Side-chain changes in a minibinder against a Corynebacterium argentoratense ATP-binding protein

The starting design was a 69-residue, three-helix minibinder that laid its second and third helices against a helix of the target, an ATP-binding protein from Corynebacterium argentoratense. All structures and binding outcomes here were computed predictions, not measured results.

Target: MFQSVDIKIGFKDSPRELTVSLSGDRDAVVGQIRGALEGSEQLLNLEDSLGRVYVVRVADISFVEIGTDSSRPVGFSV

Starting design: SEEERERRERIIRMLKRLVRILVKEKGLNLYEILRIVAMVLRMMGVKDRYKIVAVMYREVRRVERELQQ

Computed backbone of the complex, before any changes:
């Protein structure tokens, strides 16, 4: 599977955002992030589609935006 | 609805068993397991799959802790 999902991570007390392109299924990505944030983990490890690893301190995260790939046609369901 | 809740509970129980096998016997890492879980849920037509994936994330972490003891 060659899907990728773009995410944005916002940080507390900073206008900076981290944008990461993760390979894999959107449900898996959302579930991983929610599972980590809802748990007691201190670090969030993300590996992008190029093998780059991002280590983010959970306590510094203010929000995570998970991209909505609009490639799924809306008109098809109408 | 009560039928949808019961189906999701059965799916969660099945996936917990699958996850334990994938961790303990196949040695798959967290990322590989969550991809499989998401794929299975999609094939079964489950909606709001990320909610169940998040449960499975925590289950994988729990099983991993068991193996480290």
């Amino acid at each position: 599977m060659f899907q990728s999902v773009d995410i944005k991570i916002g940080f507390k007390d900073s206008p900076r955002e981290l944008t990461v392109s993760l390979s894999g299924d959107r449900d898996a990505v959302v579930g991983q992030i929610r599972g980590a944030l809802e748990g007691s983990e201190q670090l969030l490890n993300l590996e992008d589609s190029l093998g780059r690893v991002y280590v983010v301190r959970v306590a510094d995260i203010s929000f995570v935006e998970i991209g909505t790939d609009s490639s799924r046609p809306v008109g098809f369901s109408v | 609805s009560e039928e949808e809740r019961e189906r999701r509970e059965r799916i969660i129980r099945m996936l917990k068993r699958l996850v334990r096998i994938l961790v303990k016997e196949k040695g798959l890492n967290l990322y590989e397991i969550l991809r499989i879980v998401a794929m299975v849920l999609r094939m079964m037509g489950v909606k709001d799959r990320y909610k169940i994936v998040a449960v499975m994330y925590r289950e994988v972490r729990r099983v991993e802790r068991e193996l480290q003891q």

From binder helix 2, Y31 reached the backbone of target S23, L34 rested on target Q32, and A38 on target D25 and A28. From helix 3, Y50, V53, A54 and Y57 lay along the target helix between V30 and A36. Binder R42, R49, R58 and R61 formed salt bridges with target D25, D27, E38 and E41, respectively.

Each variant was made from the template, the best design up to that point. Throughout, substituted residues are the binder's, and the partners they touch are the target's.

The first variant combined A38→N, at the alanine against D25 and A28, with R49→H, at the arginine paired with D27. It was disfavored by the calculation, which found no reliable placement for the binder. A lost salt bridge or crowding at position 38 could have been responsible.

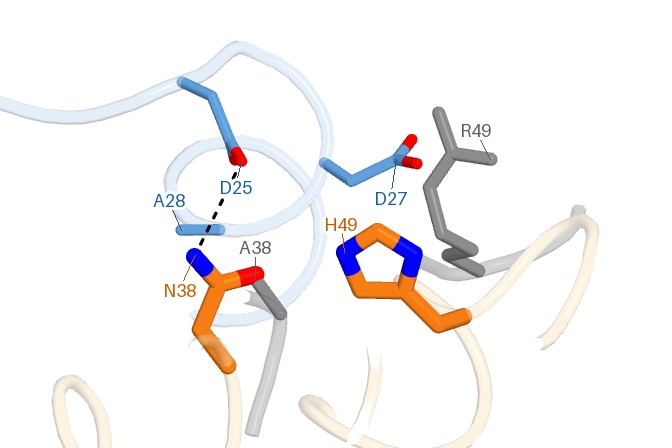
A38→N and R49→H beside target D25, D27 and A28, with old side chains gray, new ones orange and target residues blue. The close-ups each come from a single predicted structure, whose polar contacts are dashed; the text goes by what most predictions agree on, which may be fewer bonds.

Next came Y31→R and R58→N, replacing the tyrosine hydrogen-bonded to the S23 backbone and the arginine paired with E38. The pair was computed to be favorable and became the template. R31 formed a salt bridge with target E47, while N58 only grazed G35 and G39. Binder R65 gained a bridge to target E41, and binder A38 lost contact with A28. The new charge pairs may have outweighed what was given up, though neither substitution was tested alone.

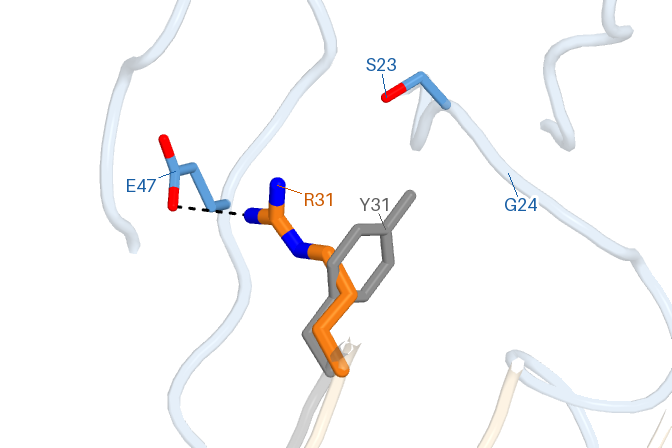
Y31→R with target S23, G24 and E47.

K26→R, V40→I and M56→L changed one residue in each helix, none in steady contact with the target. The calculation favored the set, and all three were carried forward. The new side chains also stayed off the target, but binder R61 now lay against its partner E41, perhaps through a small adjustment of the bundle.

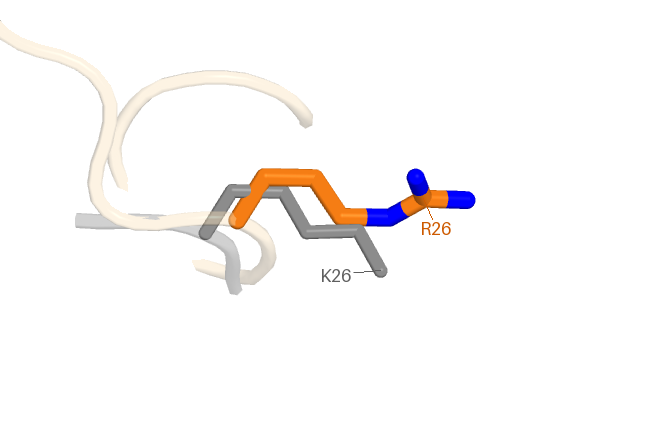
K26→R, with no target residue near enough to draw.

V55→P and Q68→A altered two helix 3 residues with no lasting target contact. This variant was strongly disfavored. Neither new residue engaged the target, so the contacts did not explain the result or show which substitution mattered.

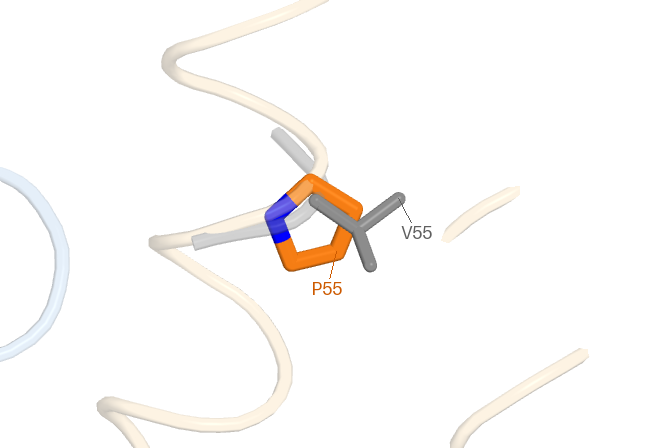
V55→P, with no target residue in range.

R35→H, R42→Q, Y50→F and A54→L were made together. R35 had brushed D25 and A28, R42 had bridged D25 and D27, Y50 had lain on V30 and R34, and A54 on R34. The combination was computed to be very unfavorable, with no dependable binding pose. Neutralizing R42 beside two aspartates and forcing leucine into an alanine's space were both plausible causes.

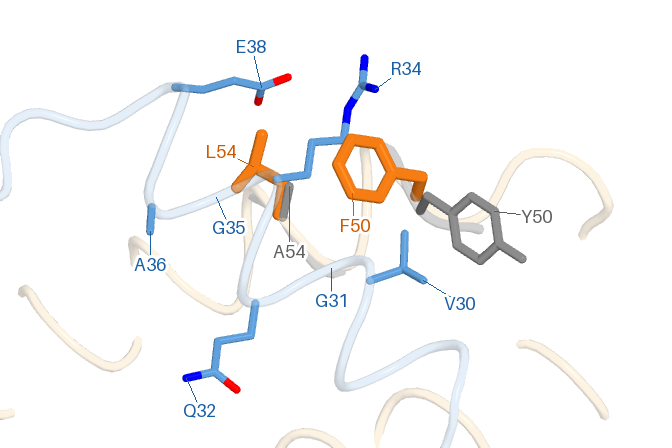
Y50→F and A54→L, laid onto the earlier design's pose, near target V30, G31 and R34.

L34→I and Y50→I replaced the leucine against A28 and Q32 and the tyrosine against V30 and R34. The calculation heavily disfavored them and could not place the binder with confidence. Isoleucine branches close to the backbone, and may have reproduced neither the leucine's fit nor the ring's broad surface.

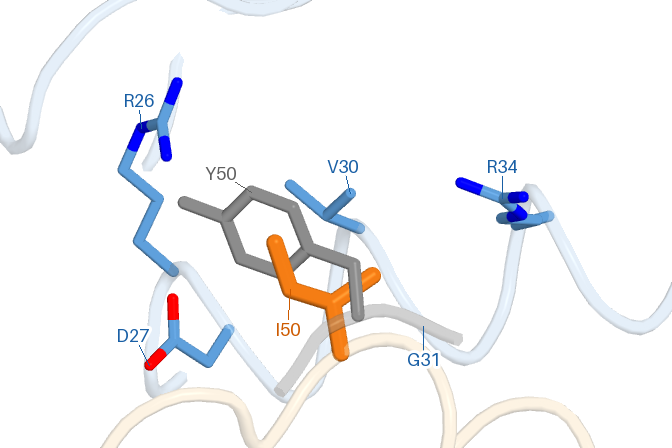
Y50→I among target D27, V30, G31 and R34.

V55→P was then made alone, again at a valine with no steady target partner. It was favored and joined the template. The proline stayed out of the interface, while binder R65 settled against target E41. Proline usually strains a helix, but here a bend might have suited the end of helix 3. The earlier loss therefore seemed to reflect Q68→A, alone or in combination with the proline.

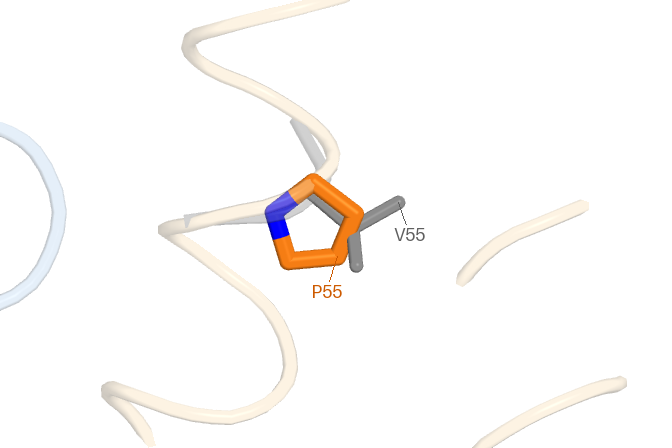
V55→P, with no target residue close enough to show.

L30→T and R61→H changed a leucine that skimmed Q32 and the arginine that lay against E41 and paired with it. The result was computed to be markedly unfavorable, leaving the pose uncertain. Histidine is shorter than arginine and mostly neutral, so loss of the salt bridge was a likely contributor.

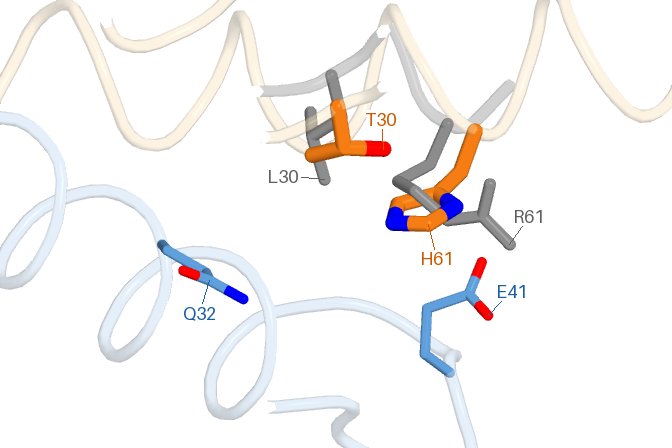
R61→H and L30→T with target Q32 and E41.

I21→V trimmed a helix 1 residue that had no regular contact with the target. The calculation was essentially indifferent, and the template stayed as it was. Valine made no steady contact either, consistent with a conservative change outside the interface.

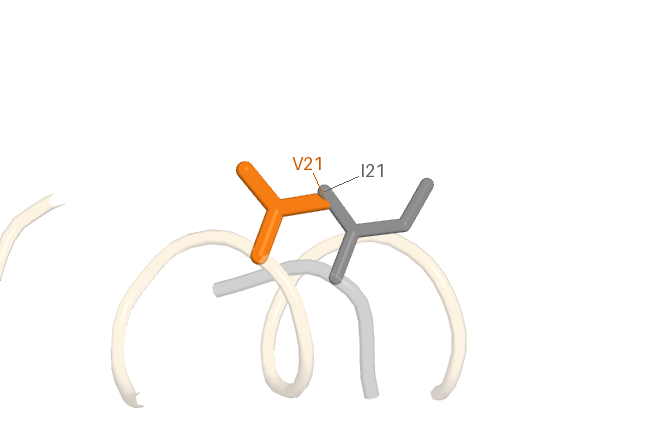
I21→V, with no target residue within drawing distance.

Y50→I, N58→L and R65→K all fell on helix 3. Y50 had covered V30 and R34, N58 had rested on G35 and hydrogen-bonded to its backbone, and R65 had lain against E41 in a salt bridge. The variant was strongly disfavored. I50 kept only V30, L58 touched G35 and G39 without the hydrogen bond, and K65 scarcely reached E41, against which binder R61 also stopped packing. These losses along the helix probably added up.

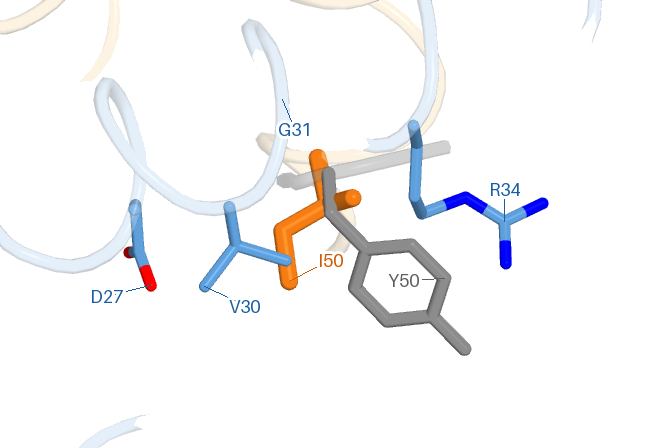
Y50→I facing target D27, V30, G31 and R34.

L41→A and E64→Q involved two residues without stable target contacts. They were computed to be favorable, and both were kept. Neither new residue engaged the target, but binder A38 now sat against target D27 and A28, while binder R65 lost its packing against E41. A smaller residue at binder position 41 may have let helix 2 settle differently, or removing a negative charge may have suited this acidic site.

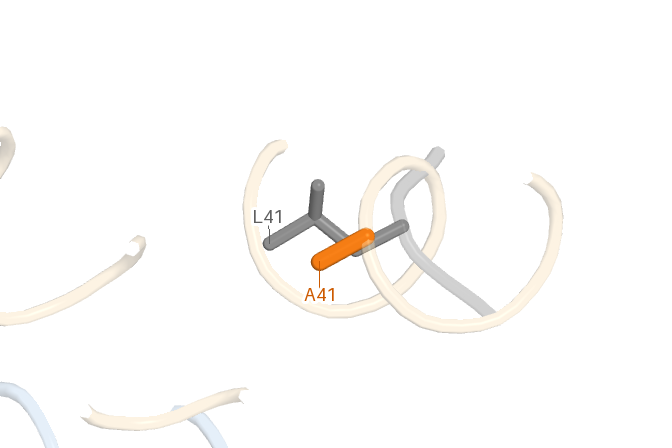
L41→A, with no target residue nearby to draw.

Y57→F and R61→E altered two partners of target E41: the tyrosine that hydrogen-bonded to it while covering Q32, G35 and A36, and the arginine that paired with it. The calculation sharply disfavored the variant and gave no trustworthy pose. Phenylalanine lacks the hydroxyl for that bond, and glutamate would be expected to repel E41.

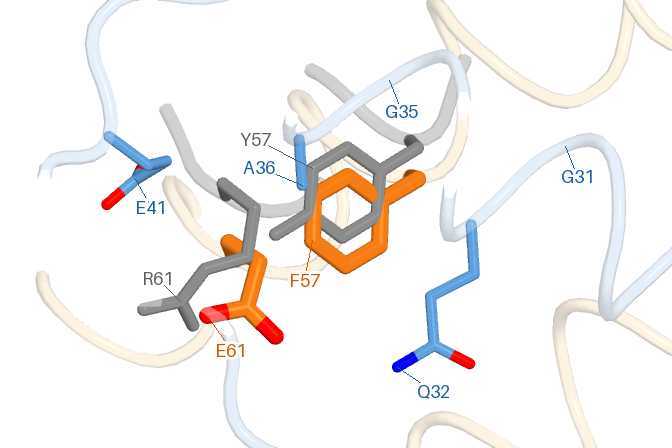
Y57→F and R61→E with target Q32, G35, A36 and E41.

On helix 2, R31→M, L34→Q and R42→F replaced an arginine by then only glancing off S23 and E47, the leucine on Q32, and the arginine bridging D25 and D27. They were computed to be highly unfavorable, and no clear binding mode emerged. Phenylalanine cannot pair with aspartates, which probably mattered, as might a more polar residue at position 34.

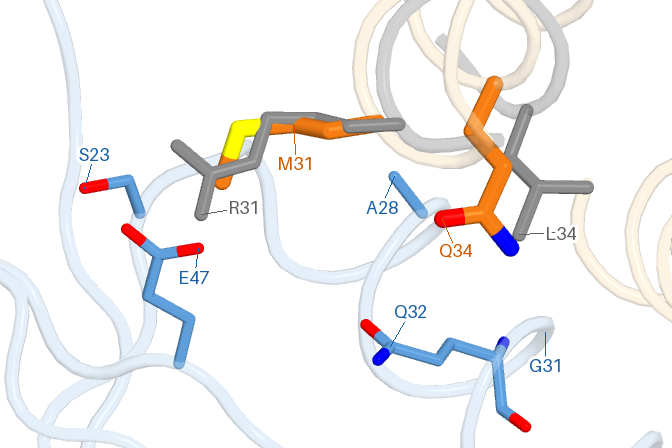
L34→Q and R31→M near target S23, A28, Q32 and E47.

R42→K, R49→I, Y50→G and R61→E changed the arginines serving D25, D27 and E41, along with the ring over V30 and R34. The set was disfavored by a wide margin, and the binder could not be positioned reliably. With a ring deleted, one charge removed and another reversed, the damage was probably shared.

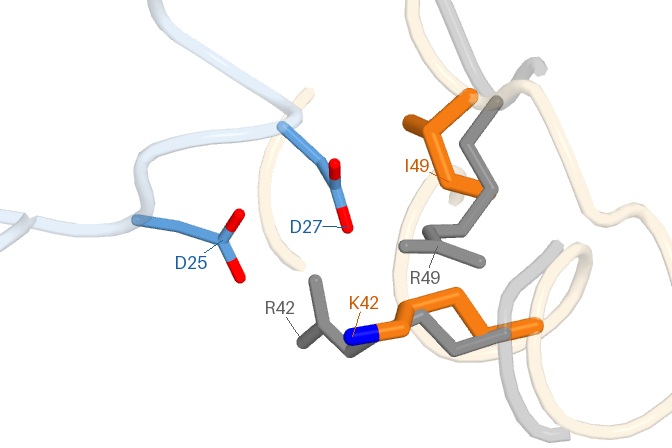
R42→K and R49→I, laid onto the earlier design's pose, beside target D25 and D27.

Another variant carried L30→A, R31→D, L34→I and Y50→S. L30 had lightly touched Q32, and R31 had brushed S23 and E47, whereas L34 sat against Q32 and Y50 against V30 and R34. It was computed to be very unfavorable and had no well-defined pose. Serine offers little of tyrosine's surface, and aspartate near target E47 may have added repulsion.

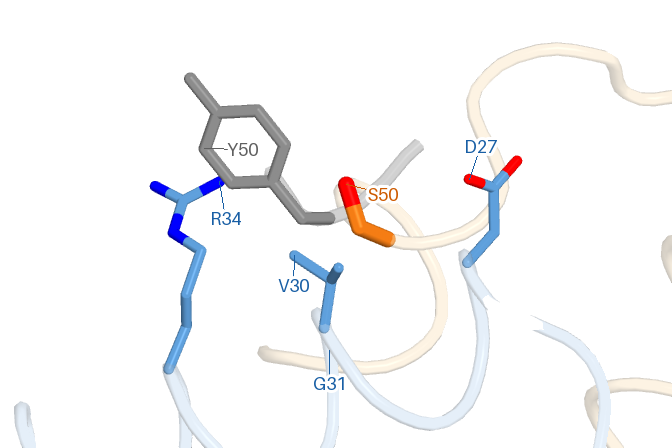
Y50→S with target D27, V30, G31 and R34.

L34→T and R35→N changed neighbors, the first resting on Q32 and the second just reaching D25 and A28. The calculation strongly disfavored them. T34 lost Q32 and merely grazed A28, while N35 made marginal contact with G24, D25 and A28. Lost leucine packing and less positive charge near D25 were both reasonable explanations.

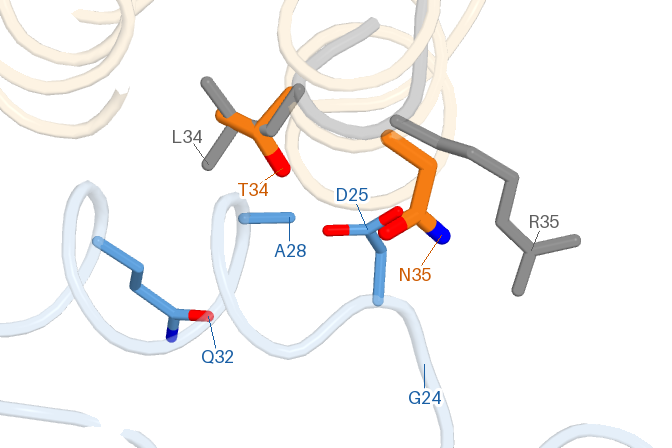
R35→N and L34→T with target G24, D25, A28 and Q32.

E6→R and I21→V in helix 1 came with N29→S and K47→R in the loops, all at positions lacking steady target contact. The set was favored and became the template. The new residues remained off the interface, but binder R65 regained its packing against target E41. A more positive net charge may have helped, although the contacts explained little; I21→V alone had been neutral.

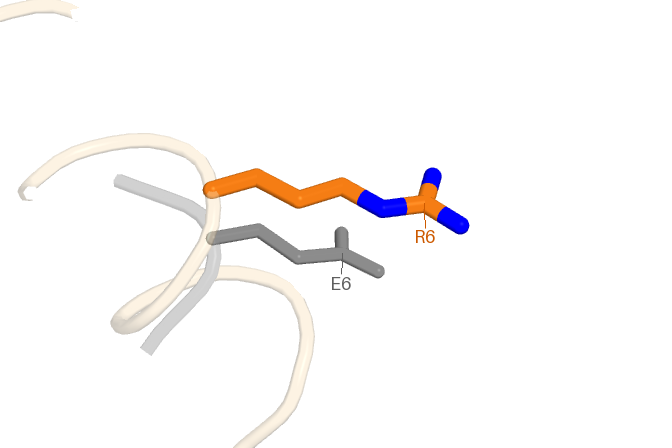
E6→R, with no target residue close enough to include.

L34→V, R42→K, A54→Q and N58→H replaced the residues touching, respectively, Q32, the D25 and D27 pair, R34, and G35. The variant was computed to be far less favorable, with no convincing placement on the target. Shorter side chains at 34 and 42 may have fallen short of their partners, while larger ones at 54 and 58 may have crowded the target helix.

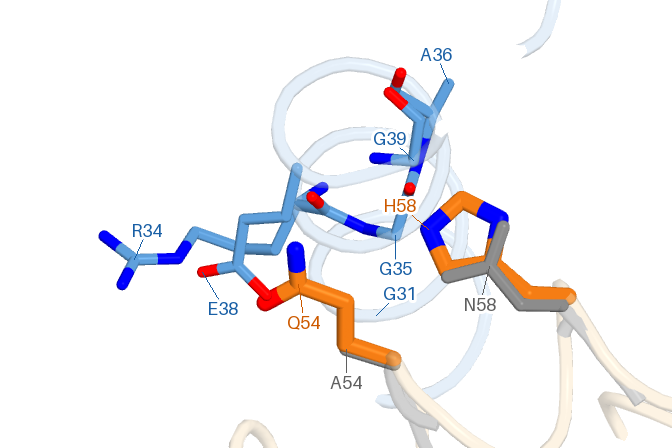
A54→Q and N58→H, laid onto the earlier design's pose, near target R34, G35, E38 and G39.

L30→A and R61→Y changed the leucine at the edge of Q32 and an arginine paired with E41. The calculation heavily disfavored the pair. A30 had no steady contact, and Y61 lay against E41 without a salt bridge. Binder Y57 also lost its hydrogen bond to E41, and binder R65 its packing there, suggesting that the contacts around this glutamate depended on one another.

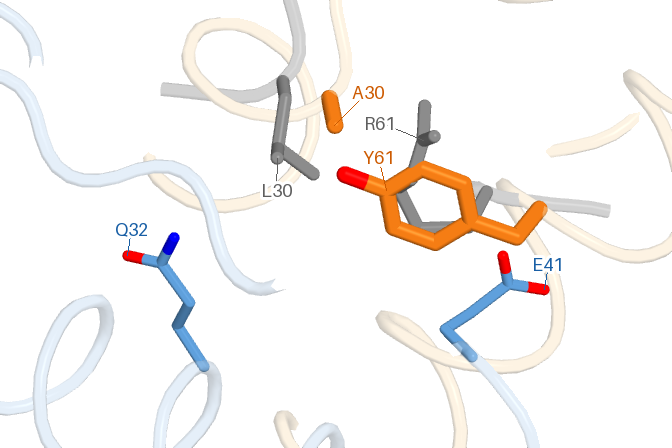
R61→Y and L30→A with target Q32 and E41.

The best design thus carried E6→R, I21→V, K26→R, N29→S, Y31→R, V40→I, L41→A, K47→R, V55→P, M56→L, R58→N and E64→Q. It was computed to be far more favorable than the start, with a confidently predicted interface.

Final design: SEEERRRRERIIRMLKRLVRVLVKERGLSLREILRIVAMIARMMGVRDRYKIVAPLYNEVRRVQRELQQ

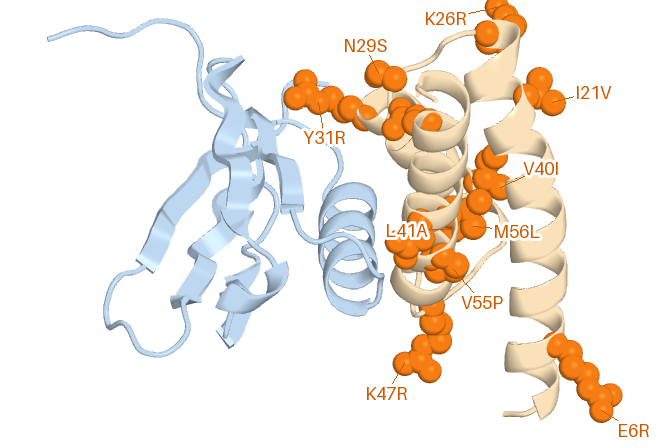
The whole final complex, with the target pale blue, the binder pale orange and side chains that differ from the start as orange spheres.

For this target, the predictions favored arginines at both acidic ends of the site: binder R42 and R49 at target D25 and D27, and binder R61 and R65 at target E41. Between them, they favored leucine at binder position 34 against target Q32, tyrosine at 50 over target V30 and R34, and tyrosine at 57, covering target Q32, G35 and A36 and hydrogen-bonding to E41. Compact binder residues A38, V53 and A54 fitted close to the target helix, and N58 supplied a hydrogen bond to its backbone.

The predictions went against variants that removed or reversed those positive charges, replaced binder L34 or Y50, or enlarged binder A38 or A54, although these changes always came in combinations. They favored keeping that face intact and adjusting residues outside the interface, where most of the retained substitutions lay.